The target is a phage protein, or possibly one domain of it. The binding site is mostly helical and spans two hydrophobic patches edged with charged side chains, one toward the N-terminus and one farther along the chain.

Target sequence: MNIKALIKKYEELWNEHSPFYEPVPYTSMVELFLKELKQLDEPEKVKVPQFMADWIDYFKKNGDWDLFQAMDYLFGKKEIREWLEYKNNQDLFARAWLDGYEVEKEKRYLVTLKNRQPLVKSQSGSTLYFSQDITARNYKGTQKELEDAKFGWVFDCPGIEIEEVK

The binder is a 76-residue minibinder with two helices, both of which touch the target.

Starting sequence: SHRSRFKAFLREIIAILRAIASEIDRAARRVRRRLRKTPGSPHRTRLLRAVLKVYAETKATLEKMIDRLEEVLAKL

Modelled complex:
């Protein structure tokens, strides 16, 4: 059964006949039900870490994996099994598989010196440095990415301004 | 006539929602049967519960919508 087709039929019928069905309670009720139908078609997606998103994408694109075969395979990998056994992560995996997912976004930061010089990524993409050009594109990085690039000290430094990206 | 058309429209919607709920019930029964025929490790049991929880949540939303539409029909 196709929820999208149901939503389309509902909207078409309502648009054609809404002047004839407009006692105030019915109009509000129809709008609420339409909202609920759209929510069923596009449920709120759980957030999963990037590595889990990569595995789910791989399984769905590369062969005839079902959810249970995929779980069994992942349980053979120590670090992934540890994640799956933690809290409700098997539930998270099942929901991500069945209803879809979004990748969990870590907070990203813009880093500048107080003189407005931005932290930027080199042209090759291999290093970070503070540019003398205050109009240069400010690098957006997670705390881990900044720490891995040896810029973890910026989070506790008086000469640095940190702004969280929305 | 317009009222009769609106009632017919609502009945059609309810029938479709009930059909979707039946598909969810069938999927849930298949999952339970598959896992019972090949009992596995504890992680397979937990995965079964997770899948059934997802199905149950979707079905509960469908039943709530059906109940509301049936209340509208009873008043028309």
């Amino acid at each position: 059964m196709n929820i999208k087709a149901l939503i389309k039929k509902y909207e078409e019928l309502w648009n054609e006949h809404s002047p004839f069905y407009e006692p105030v309670p019915y109009t509000s009720m129809v709008e609420l039900f339409l909202k609920e139908l759209k929510q069923l078609d596009e449920p709120e997606k759980v957030k999963v870490p990037q590595f889990m998103a990569d595995w789910i994408d791989y399984f769905k694109k590369n062969g005839d994996w079902d959810l249970f075969q995929a779980m069994d395979y992942l349980f053979g990998k120590k670090e992934i099994r540890e994640w799956l056994e933690y809290k409700n992560n098997q539930d998270l995996f099942a929901r991500a598989w069945l209803d879809g997912y979004e990748v969990e976004k870590e907070k990203r930061y813009l880093v500048t010196l107080k003189n407005r010089q931005p932290l930027v990524k080199s042209q090759s993409g291999s290093t970070l440095y503070f540019s003398q050009d205050i109009t240069a594109r400010n690098y957006k990085g997670t705390q881990k990415e900044l720490e891995d690039a040896k810029f973890g000290w910026v989070f506790d430094c008086p000469g640095i301004e940190i702004e969280e990206v929305k | 006539s317009h009222r009769s058309r609106f009632k017919a429209f609502l009945r059609e919607i309810i029938a479709i929602l009930r059909a979707i709920a039946s598909e969810i019930d069938r999927a849930a029964r298949r999952v339970r049967r598959r896992l019972r025929k090949t009992p596995g490790s504890p992680h397979r049991t937990r995965l079964l519960r997770a899948v059934l929880k997802v199905y149950a949540e979707t079905k509960a939303t469908l039943e709530k919508m059906i109940d509301r539409l049936e209340e509208v029909l009873a008043k028309l």

All structures and outcomes here come from prediction, and none has been measured. Each trial makes one or more replacements in the parent sequence, meaning the best design so far, and is compared with it.

## Trial 1: F6W/I16E/L47F

F6W/I16E/L47F comes out about level in the prediction, so the parent sequence stays. On the binder's first helix, W6 keeps target V30 and trades Y21 for W14 and Y26, while E16 gives up target M1 and forms a salt bridge with K9. On the second helix, F47 retains the leucine's contacts with target L67, F68 and M71 and also reaches Q90, F93 and A94. The wider reach brings no net benefit, though gains and losses may be cancelling.

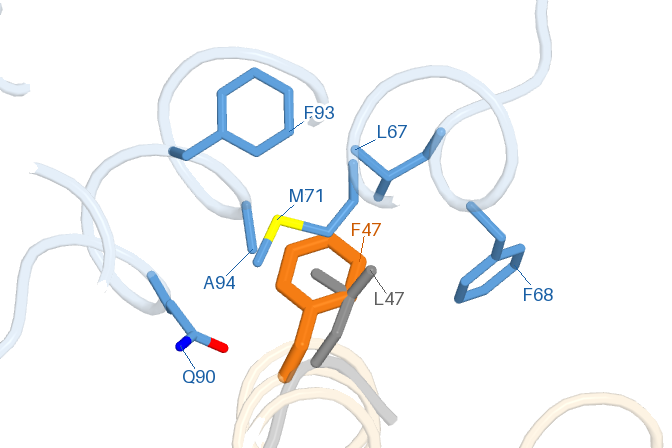
L47F beside target L67, F68, M71, Q90, F93 and A94, with the old side chain gray, the new one orange and target residues blue. Throughout, dashed lines are the polar contacts of just the one model drawn; the text goes by what most predictions agree on, which may be fewer bonds.

## Trial 2: R5E/E12D/R34N

R5E/E12D/R34N is computed to be favorable and becomes the parent sequence. All three replacements lie on the first helix. E5 meets target W14, where the arginine had no steady partner. D12 exchanges a salt bridge with target K9 for a hydrogen bond to Y26, and N34 loses the arginine's contacts with target D66 and F68. The binder also shifts, bringing its F6 against target I7, Y10 and E11. This new seating may explain the gain, but the trial cannot credit any single replacement.

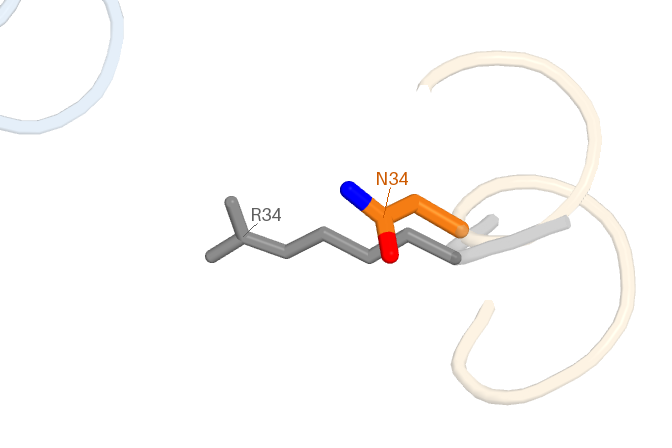
R34N, with the old binder laid onto the new pose and no target residue close enough to draw.

## Trial 3: N34R

Restoring the arginine with N34R comes out far behind in the prediction. N34 has no steady target contact, yet with R34 the binder can no longer be placed reliably. Since arginine formed a salt bridge in the starting design, its long, charged side chain may suit that arrangement and conflict with the shifted one.

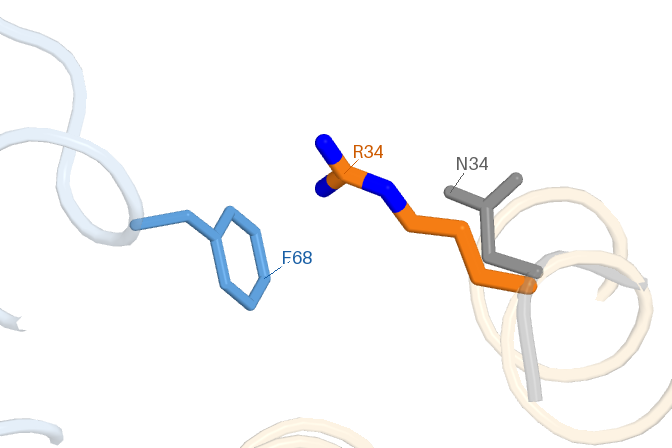
N34R laid onto the parent's pose, near target F68.

## Trial 4: F9W

F9W is computed to be strongly unfavorable. In the parent, F9 projects from the first helix into a hydrophobic cluster of target W14, Y26, M29, V30 and F33. With tryptophan there, the prediction finds no dependable arrangement. The larger ring system probably overfills a space that fits phenylalanine.

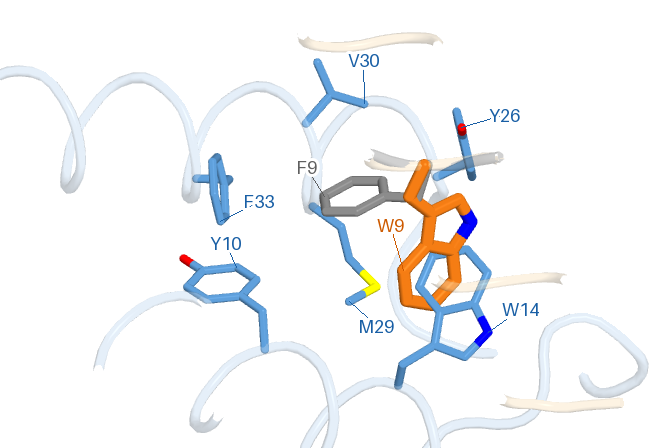
F9W laid onto the parent's pose, among target Y10, W14, Y26, M29, V30 and F33.

## Trial 5: R68S

R68S comes out ahead in the prediction and is carried forward. Both side chains at this second-helix position touch target I3. With serine, binder L10 reaches target I7, binder M65 takes over from L69 in touching target I3, and binder E71 forms a salt bridge with target K4. Removing a bulky positive side chain near that lysine plausibly lets the neighbors settle in.

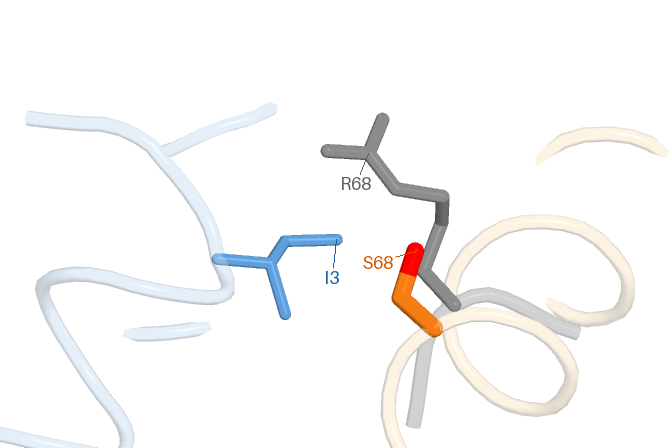
R68S beside target I3.

## Trial 6: L69A

With L69A, the design falls far behind in the prediction. The leucine, on the second helix, rests against target I7 and F33, whereas alanine only grazes M29 and F33. The binder moves, its E5 leaving target W14 and its F6 leaving I7 and Y10 for Y21 and Y26. Leucine's bulk appears to hold even the other helix in position.

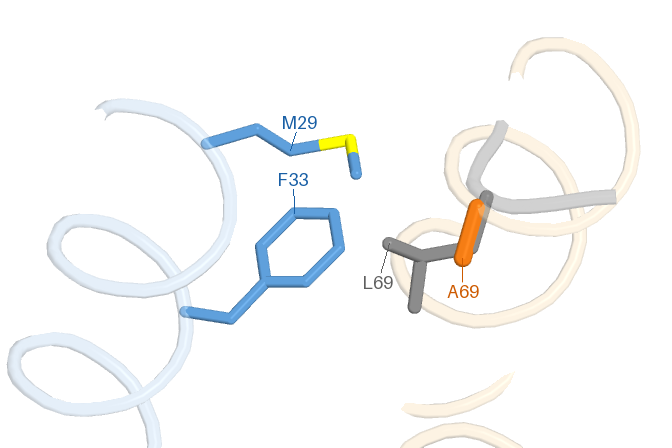
L69A near target M29 and F33, with the old binder laid onto the new pose.

## Trial 7: H43M/M65L/V72S

The second-helix combination H43M/M65L/V72S is computed to be unfavorable. M43 lies against target M71, F75 and E85 but lacks the histidine's hydrogen bonds to D72 and Q90. L65 keeps target L37 while losing I3 and D41, and S72 hardly reaches the valine's partner, target I7. The salt bridge from binder E71 to target K4 also disappears. Looser packing on the N-terminal patch is a plausible cause, although the replacements are not separated.

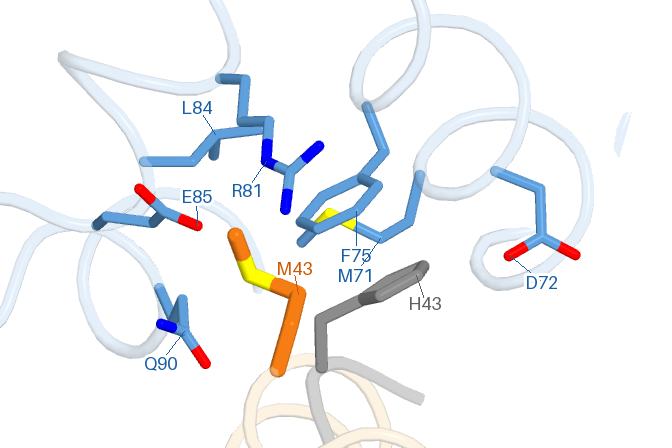
H43M among target M71, D72, F75, R81, L84, E85 and Q90.

## Trial 8: T61A

T61A comes out behind in the prediction. Midway along the second helix, threonine sits against target D41, which alanine scarcely reaches. The backbone hydrogen bond between binder H43 and target Q90 is lost as well. Threonine's extra size and polarity may make it the better neighbor for an aspartate.

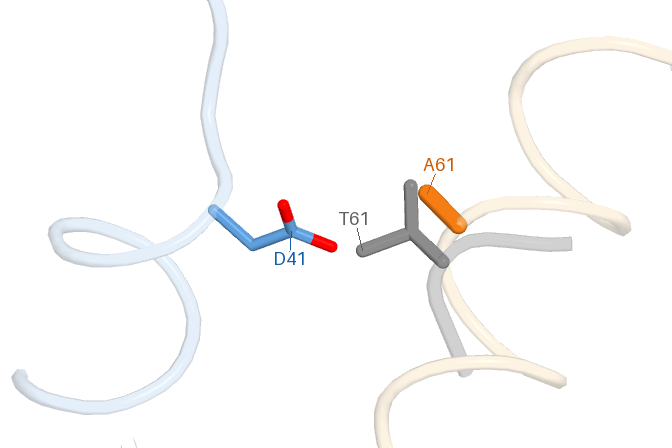
T61A beside target D41.

## Trial 9: R46A

R46A is computed to be unfavorable. Near the start of the second helix, the arginine donates a hydrogen bond to the backbone of target K87 and lies along Q90. Alanine keeps only a glancing contact with Q90, and binder H43 again loses its backbone hydrogen bond. A long donor side chain seems useful at this edge of the site.

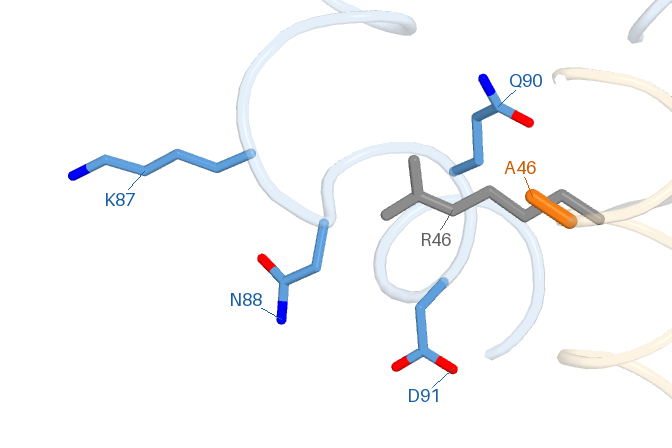
R46A near target K87, N88, Q90 and D91.

## Trial 10: I13M

I13M puts the design far behind in the prediction. On the first helix, isoleucine fits against target V30, F33 and L34, while the methionine variant has no reliable placement. Both residues are hydrophobic, so the difference probably lies in shape, with a compact, branched side chain fitting better than a long, flexible one.

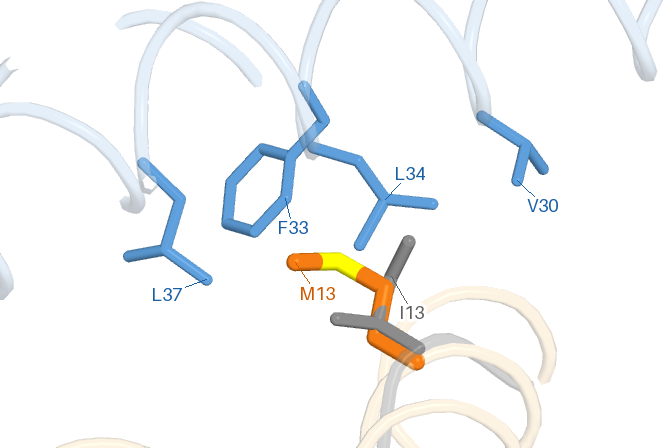
I13M laid onto the parent's pose, beside target V30, F33, L34 and L37.

## Trial 11: I13L/R46E/L47T

Together, I13L/R46E/L47T are computed to be strongly unfavorable. The complex is too uncertain for new contacts to be read. L13 changes the branching beside target V30, F33 and L34, and E46 cannot donate arginine's hydrogen bond. T47 puts a smaller, polar group where leucine met target L67, F68, M71 and A94. Any of these could contribute.

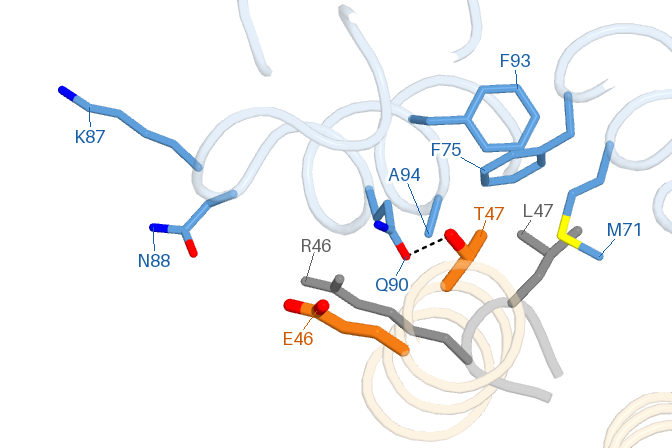
L47T and R46E with target M71, F75, K87, N88, Q90, F93 and A94.

## Trial 12: R46N

R46N comes out far behind in the prediction, which no longer settles on a binding arrangement. Asparagine can donate hydrogen bonds but is probably too short to reach the backbone of target K87 as arginine does. The contacts do not explain why the penalty is larger than with alanine.

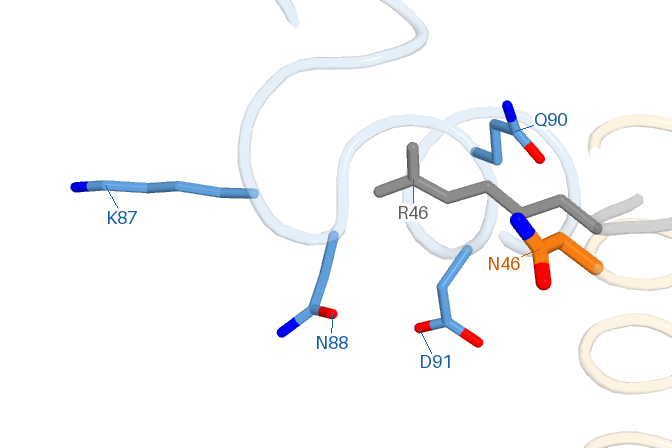
R46N near target K87, N88, Q90 and D91.

## Trial 13: E5R

The reversal E5R is computed to be unfavorable. Either side chain lies against target W14, and the contact that disappears is the distant backbone hydrogen bond between binder H43 and target Q90. Local contacts therefore explain little, but the result supports a contribution from glutamate in trial 2.

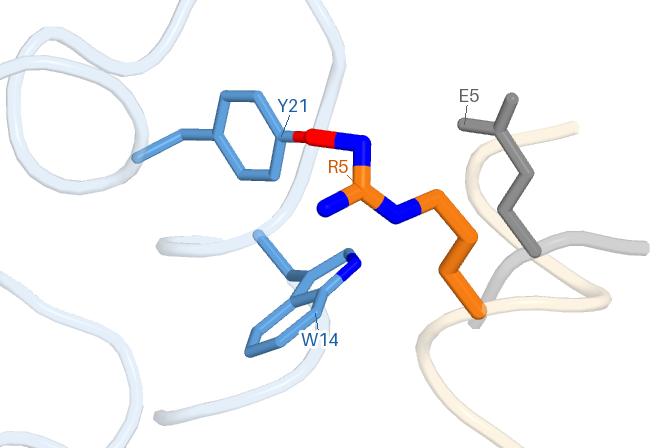
E5R beside target W14 and Y21.

## Trial 14: E5R/F6S/A28K

E5R/F6S/A28K lands far behind in the prediction, leaving the binder's position unresolved. Serine removes the ring that F6 sets against target I7, Y10, E11 and W14, while A28, farther along the first helix, has no steady contact to lose. Loss of the ring is a likely reason for faring worse than E5R alone, though the lysine may also matter.

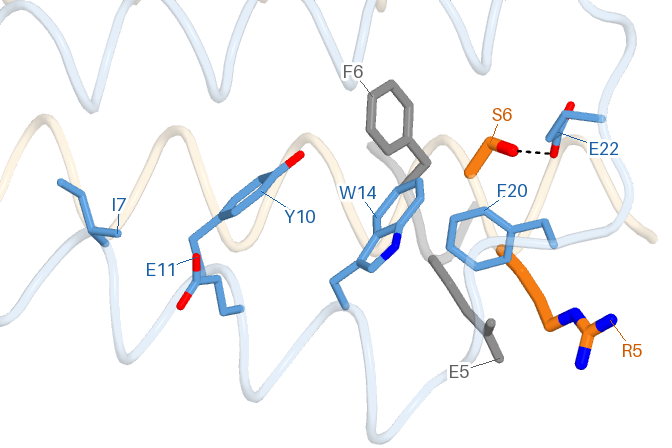
F6S and E5R with target I7, Y10, E11, W14, F20 and E22.

## Trial 15: H43G

H43G is computed to be favorable and joins the parent sequence. Glycine gives up the histidine's hydrogen bonds to target D72 and Q90 and only brushes F75, E85 and Q90. Nearby contacts rearrange: binder V31 and N34 gain target F68, and binder R44 gains M71, while binder L47 leaves target L67 and F68 and binder V51 leaves L98. Removing the side chain may let this end of the binder settle more comfortably. It also suggests that losing H43's backbone hydrogen bond does not by itself explain the earlier setbacks.

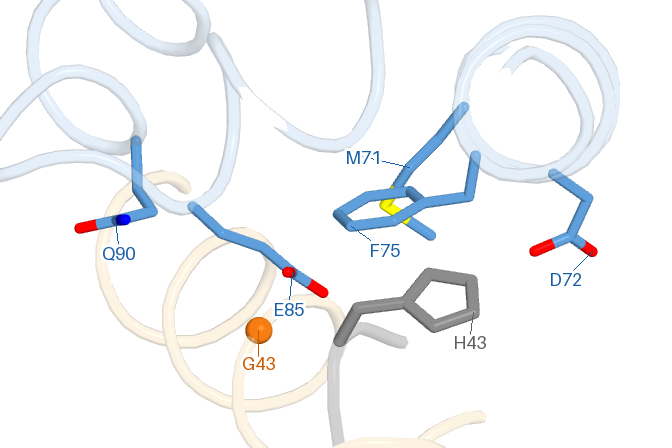
H43G among target M71, D72, F75, E85 and Q90.

## What this target wants from a binder

The best design overall carries R5E/E12D/R34N/H43G/R68S and comes out far ahead of the starting sequence in the prediction, with a confidently modelled interface.

Final sequence: SHRSEFKAFLRDIIAILRAIASEIDRAARRVRRNLRKTPGSPGRTRLLRAVLKVYAETKATLEKMIDSLEEVLAKL

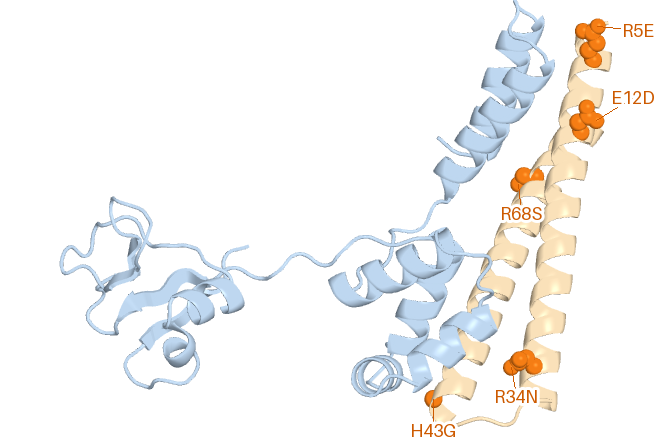
The final complex, with the target pale blue, the binder pale orange and side chains that differ from the start as orange spheres.

At the target's N-terminal patch, the predictions favor closely fitted hydrophobic side chains. Binder F6 and F9 supply aromatic rings around target Y10 and W14, binder I13 meets target V30, F33 and L34, and binder L69 bridges target I7 and F33. Around this core, they favor glutamate at binder position 5, threonine at 61 and a small serine at 68.

At the second patch, binder L47, L48, V51 and V54 cover the surface around target F68, M71 and L98, flanked by salt bridges from binder R44 to target D72 and binder E57 to target R95. None of these binder positions is tested alone. Where single replacements are tested, the preferences are asparagine over arginine at 34, glycine over histidine at 43 and a long arginine at 46.

The predictions argue against enlarging binder F9, replacing I13 with methionine, shortening R46, T61 or L69, and restoring arginine at 5 or 34. Overall, they favor preserving the shape of the hydrophobic core while trimming selected side chains at its edges.